User: How does a binder grip a site that pairs a greasy patch, flanked by arginines, with a dense cluster of acidic side chains? The target is a bacterial nucleotide pyrophosphohydrolase, and the design is a 76-residue minibinder.

Target sequence: MPSANNQKELTRLLDTVARLRGDDGCPWDRRQTPASIKKYLLEETRELAEAIDSSAPEHIREEIGDLFFILTMLTTMYEEQGHFGIDEALAGITEKMVRRHPHVFAGTKTGTDQELRRQWEKIKAGEKANQTSTRTTSSQP

Starting binder: DPTLRFYEELFERTFADADRLIDEAMALKRAVHRGGGGDPALVAAYRAVSDRFYRTPGDLWTLDQIIKALRRALAQ

In silico complex, binder last:
């Protein structure tokens, strides 16, 4: 139930931003670039952090929405230039996190912390084999 | 063409005003939140500047339509 409603509202946001930047859109939104909206990204991130510190759910909801709008603007700009779309950004992070958490997604069971570490090291070694280099330390995203 | 140049210059001034207004609105938003949302004078100032900013998209759209029509007429 929540996921169907989420997909609907995300699609509406994407369509809204595409309309704002399209041929009949708003000249102000059409002129924005990644460079020109960077300061708004930083400010809305700060506002969300402050809202979290104050435990203000209505304020938090507002700032989350503002960040989604800015990220959608950025994704739309890079899509216009032929670089990538939001589907590629979302698929990339999802695939990375699933790959990095086999305990959760592959159903792997271990009896010790040493075994979990050993499995983690095997995953990192497999990633390194495509690069012909020594082990590469991978951090969270 | 002097008429086209007038509207192009008016567009650029209106765009610059929009940029100033959004910057001012964001600064006022910070001040409102730092005060816990309880200062009515700060809330009113924020709303006034925000309302002025949100009138500029319509103004810019109108000026853009005028500029496009003039360019089309001059291109004949």

Model: It needs both nonpolar packing and matching charges. Initially, binder Phe11, Phe15, Phe53 and Leu60 cover target Pro27 and Trp28, while binder Lys29 pairs with target Glu44, Glu63 and Asp66. All the complexes here are modeled, so the binding outcomes are predictions rather than measurements.

User: Each trial mutates the best design so far, the template. What do F15D and M26E do to the starting binder?

Model: They are predicted to be strongly deleterious. Phe15 lay against target Trp28 and Arg31, and Met26 against target Tyr40, Glu43 and Glu44. The variant has no reliable pose, plausibly because one carboxylate replaces aromatic packing and the other faces acids.

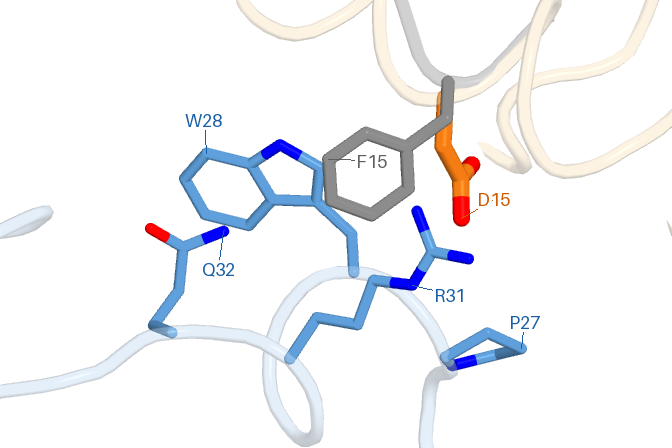
F15D overlaid on the earlier pose, with the old side chain gray, the new one orange, and target Pro27, Trp28 and Arg31 blue. The close-ups each come from a single predicted structure, whose polar contacts are dashed; some don't hold up in repeat predictions, and the text doesn't count them.

User: What about M26I with D64E?

Model: This pair comes out ahead in the prediction and becomes the template. Ile26 contacts target Lys39 and Glu43, leaving Tyr40 and Glu44. Glu64 keeps the aspartate's contact with target Pro27 and adds a salt bridge to target Arg30, probably through its longer reach. Neither mutation can take sole credit.

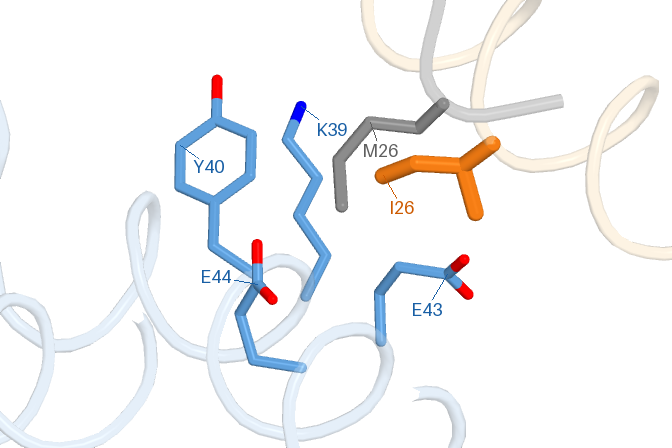
M26I beside target Lys39, Tyr40, Glu43 and Glu44.

User: And I26R with K68H?

Model: The variant falls behind in the prediction. Where Ile26 offered packing, Arg26 forms salt bridges with target Glu43 and Glu44. However, His68 loses the lysine's hydrogen bond to the backbone of target Asp23. That loss, or the cost of desolvating arginine, may outweigh the new bridges.

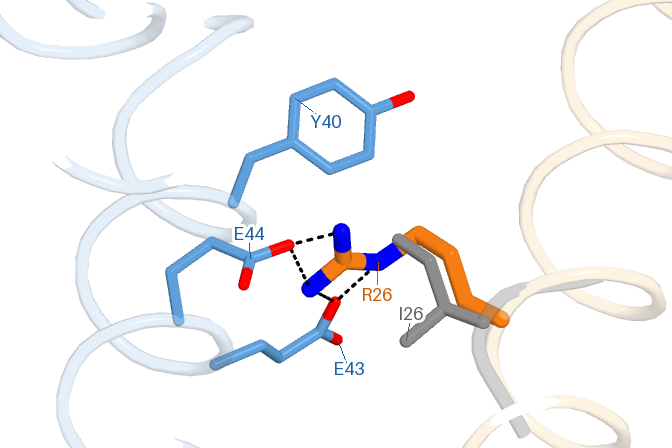
I26R near target Tyr40, Glu43 and Glu44, with the old binder overlaid on the new pose.

User: How do I26E and F53I fare?

Model: They come out far behind in the prediction, with no dependable pose. Glutamate may be repelled by target Glu43, which Ile26 touched, and isoleucine may cover target Trp28 less well than Phe53 did.

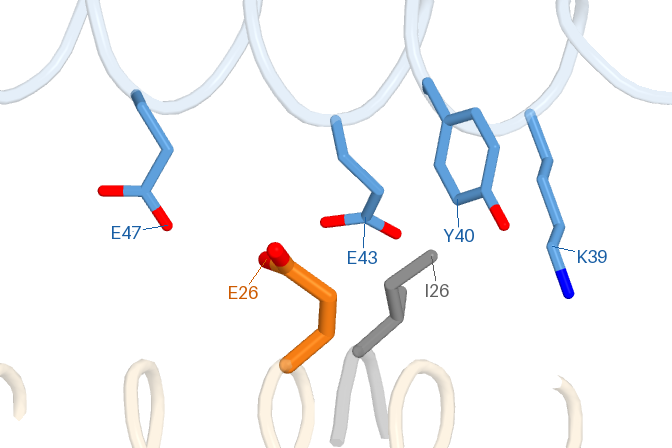
I26E among target Lys39, Tyr40, Glu43 and Glu47.

User: What happens with A18F and E64R?

Model: The predicted effect is strongly deleterious, and the binder cannot be placed with confidence. Phenylalanine may crowd target Trp28, which Ala18 already touches, while Arg64 would put a positive charge where glutamate paired with target Arg30.

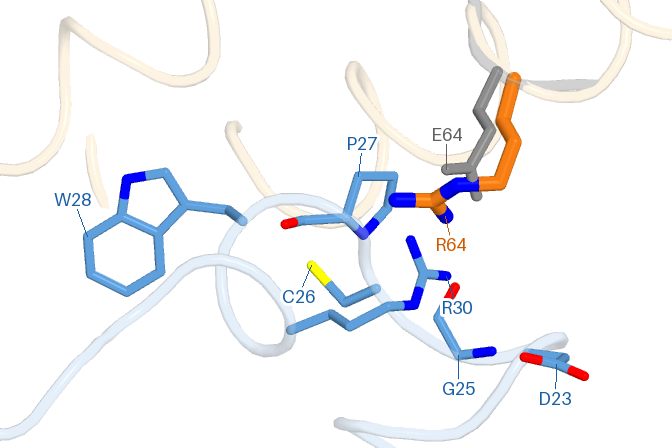
E64R overlaid on the earlier pose, near target Pro27, Trp28 and Arg30.

User: How about F15I and I22V?

Model: These come out behind in the prediction. Ile15 still meets target Trp28 and Arg31, and Val22 keeps target Tyr40 while adding Trp28. Smaller side chains may fill the space less fully, and binder Trp61 also loses contact with target Pro27.

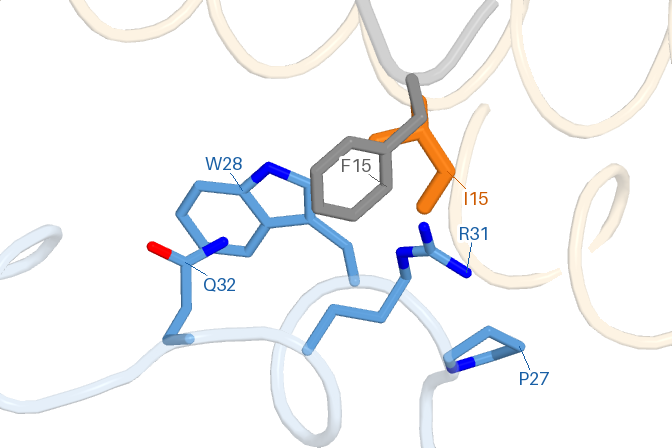
F15I beside target Pro27, Trp28 and Arg31.

User: Suppose F15I is paired with H33R.

Model: That combination is predicted to be deleterious. Arg33 trades the histidine's hydrogen bond to target Glu50 for one to His59, plus salt bridges to Glu62 and Glu63. Those look favorable, so losing the Phe15 ring is the likelier cost, although Ile15 retains the same partners.

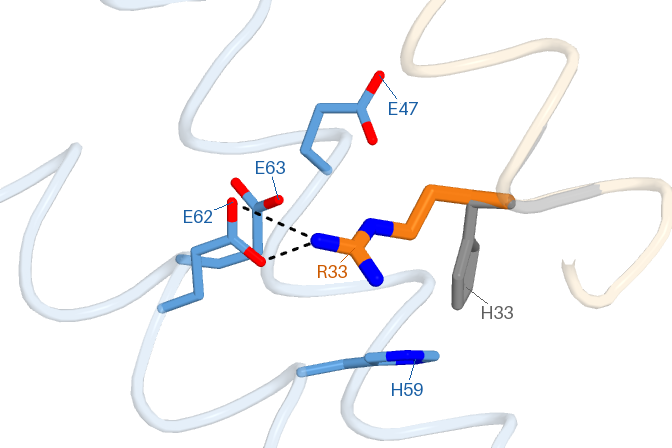
H33R near target Glu47, His59, Glu62 and Glu63, with the old binder overlaid on the new pose.

User: What do A18Y and P57M do?

Model: They leave the design behind the template in the prediction. Met57 rests on target Cys26, which proline only grazed, and Tyr18 touches target Trp28 as alanine did. Binder Phe53 loses that tryptophan, suggesting that the bulky tyrosine displaces it.

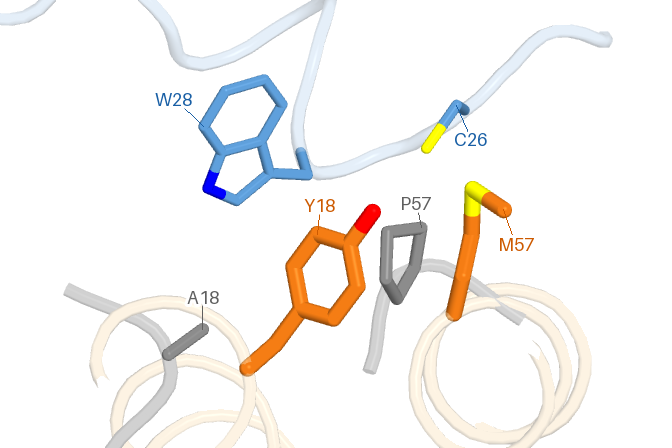
A18Y and P57M with target Cys26 and Trp28.

User: And P57L alone?

Model: It is predicted to be beneficial and joins the template. In place of proline's glancing contact, Leu57 settles against both target Cys26 and Trp28, apparently filling out the hydrophobic patch. Elsewhere, binder Asp19 regains a hydrogen bond to target Trp28, and binder Lys29 recovers salt bridges to target Glu63 and Asp66.

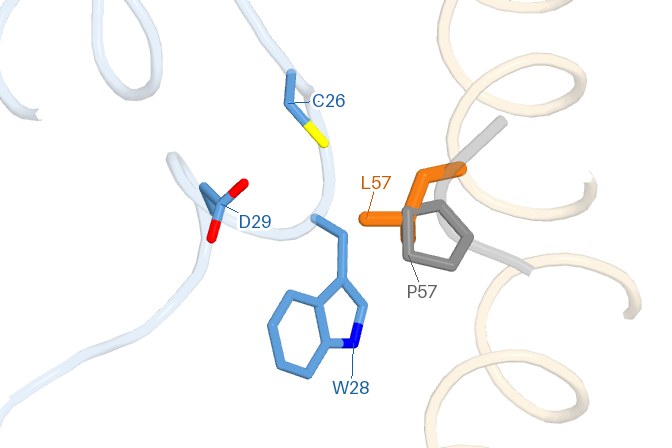
P57L beside target Cys26, Trp28 and Asp29.

User: What does R30Y in the binder do?

Model: It is neutral in the prediction, so the template keeps arginine. That residue paired with target Glu43 but sat near the positive Arg46. Tyrosine lies along target Arg46, Glu47 and Glu50 and gains hydrogen bonds, which may roughly repay the lost salt bridge.

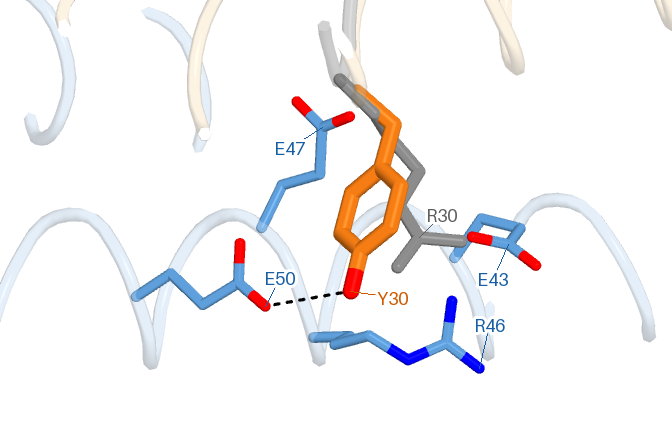
R30Y with target Glu43, Arg46, Glu47 and Glu50.

User: How does L57Y compare?

Model: Tyrosine comes out behind in the prediction. It keeps leucine's contacts with target Cys26 and Trp28 and adds a hydrogen bond to Asp29, but binder Trp61 loses its bond to the backbone of target Asp24. The larger ring may fit this spot less comfortably.

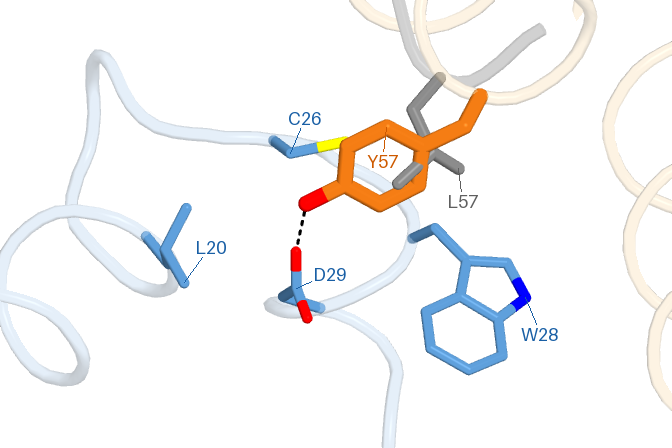
L57Y near target Leu20, Cys26, Trp28 and Asp29.

User: What about R34K?

Model: The mutation is predicted to be neutral and is not kept. Neither side chain engages the target consistently, and the charge is unchanged.

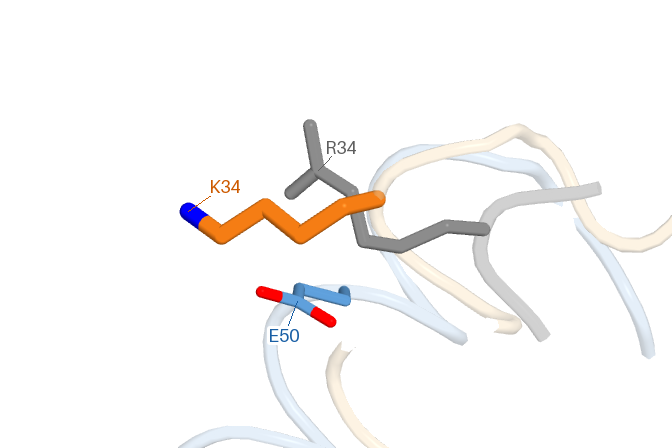
R34K shown with target Glu50.

User: And E64L?

Model: A deleterious effect is predicted. Leucine still touches target Pro27 but cannot form the salt bridge to target Arg30, and binder Lys68 loses its hydrogen bond to the target backbone. This single mutation suggests that the carboxylate matters.

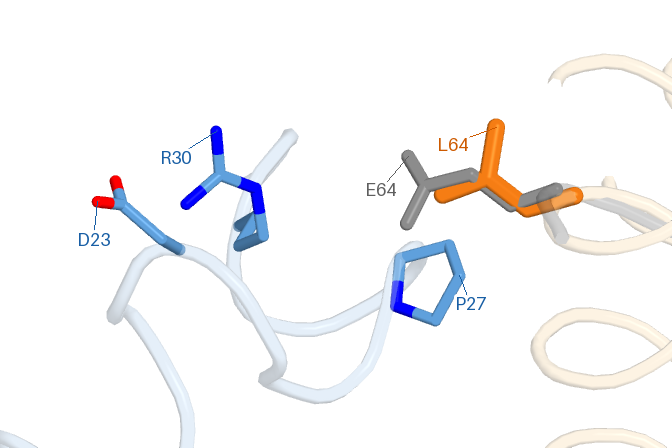
E64L beside target Asp23, Pro27 and Arg30.

User: What comes of H33R with W61T?

Model: Together they come out ahead in the prediction, and both enter the template. His33 had a hydrogen bond to target Glu47, whereas Arg33 forms salt bridges with target Glu47, Glu62 and Glu63 and stays against His59. Thr61 only skims the surface, giving up tryptophan's contacts with target Asp24 and Pro27. Charge matching is a plausible source of the gain, though the trial does not isolate it.

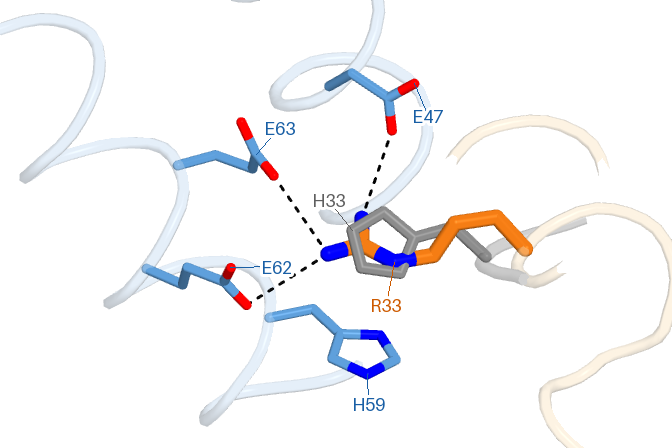
H33R among target Glu47, His59, Glu62 and Glu63.

User: How do D19F and E64I fare?

Model: The prediction puts them far behind, without a trustworthy pose. Nonpolar side chains can reproduce neither the hydrogen bond from Asp19 to target Trp28 nor the salt bridge from Glu64 to target Arg30, which may explain the drop.

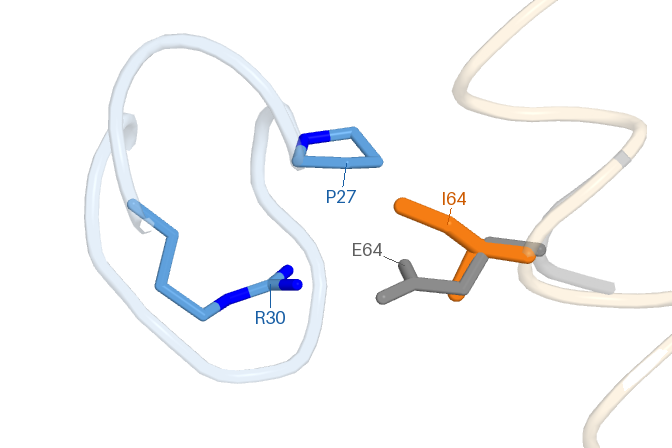
E64I overlaid on the earlier pose, near target Pro27 and Arg30.

User: What about E12V and D19S?

Model: This pair is predicted to be strongly deleterious. Val12 loses glutamate's salt bridge to target Arg31, and Ser19 touches target Trp28 without aspartate's hydrogen bond. Binder Phe11 and Glu64 pick up contacts with target Arg31, but apparently these do not compensate.

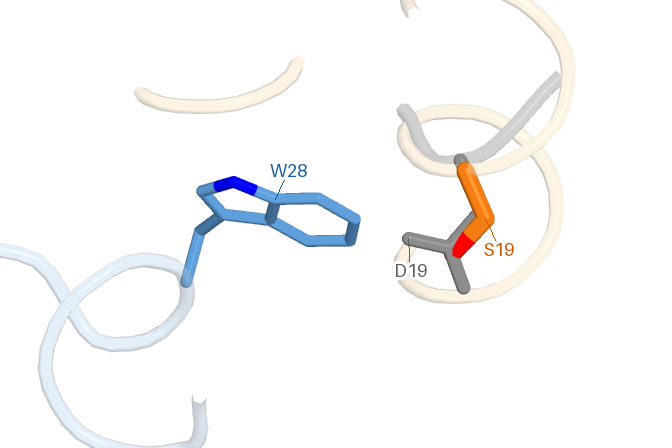
D19S beside target Trp28.

User: What does E64Y do?

Model: It comes out behind in the prediction. Like leucine, tyrosine preserves the contact with target Pro27 and forfeits the salt bridge to target Arg30, so a neutral hydroxyl seems a poor substitute for a charge.

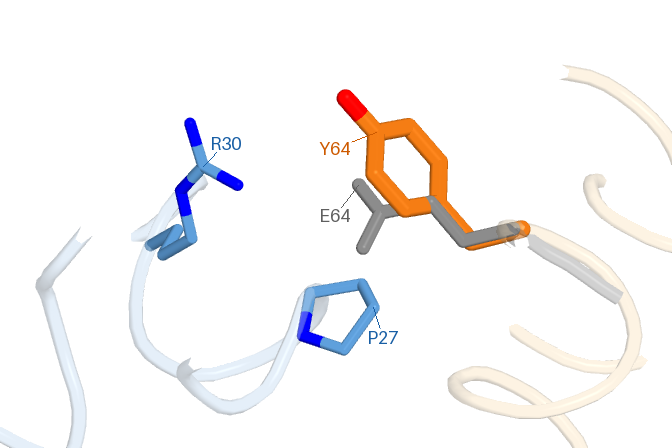
E64Y with target Pro27 and Arg30.

User: And F15W with F53V?

Model: They are predicted to be deleterious. Trp15 keeps phenylalanine's contacts with target Trp28 and Arg31, but Val53 no longer reaches Trp28. A larger ring on one side may not make up for a gap on the other.

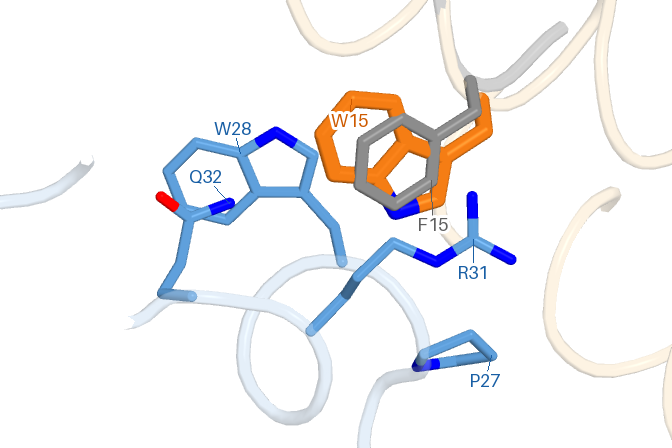
F15W near target Pro27, Trp28 and Arg31.

User: Which design is best overall?

Model: The template carrying M26I, H33R, P57L, W61T and D64E. It comes out far ahead of the starting binder in the prediction, with a confidently modeled interface.

Final binder: DPTLRFYEELFERTFADADRLIDEAIALKRAVRRGGGGDPALVAAYRAVSDRFYRTLGDLTTLEQIIKALRRALAQ

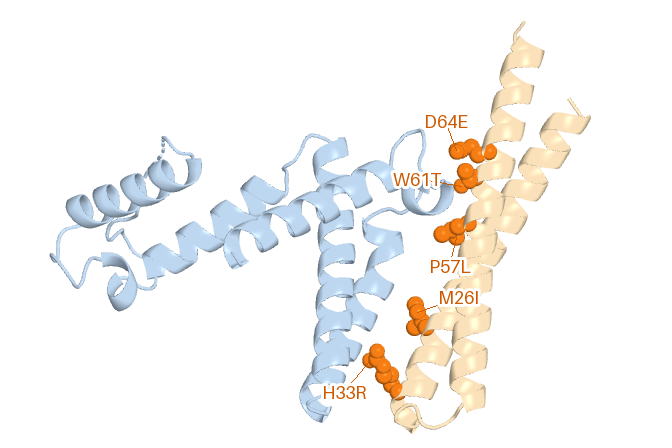
The final complex, with the target pale blue, the binder pale orange, and side chains that differ from the start as orange spheres.

User: What does this target want from a binder?

Model: The predictions favor a snug nonpolar cover over target Cys26, Pro27 and Trp28. The binder supplies phenylalanines at 11, 15 and 53, leucines at 57 and 60, and a small alanine at 18. Around that patch they favor binder acids, with Glu12 meeting target Arg31, Asp19 meeting target Trp28, and Glu64 meeting target Arg30.

Toward the acidic cluster, they favor binder Lys29 and Arg33 facing target Glu47, Glu62, Glu63 and Asp66, with aliphatic Ile22 and Ile26 against target Tyr40 nearby.

They disfavor tyrosine at binder position 57 and uncharged side chains at 64, the clearest lessons because single mutations support them. Paired mutations also argue against bulk at 18, charge at 26, and losing the rings at 15 and 53 or the acids at 12 and 19.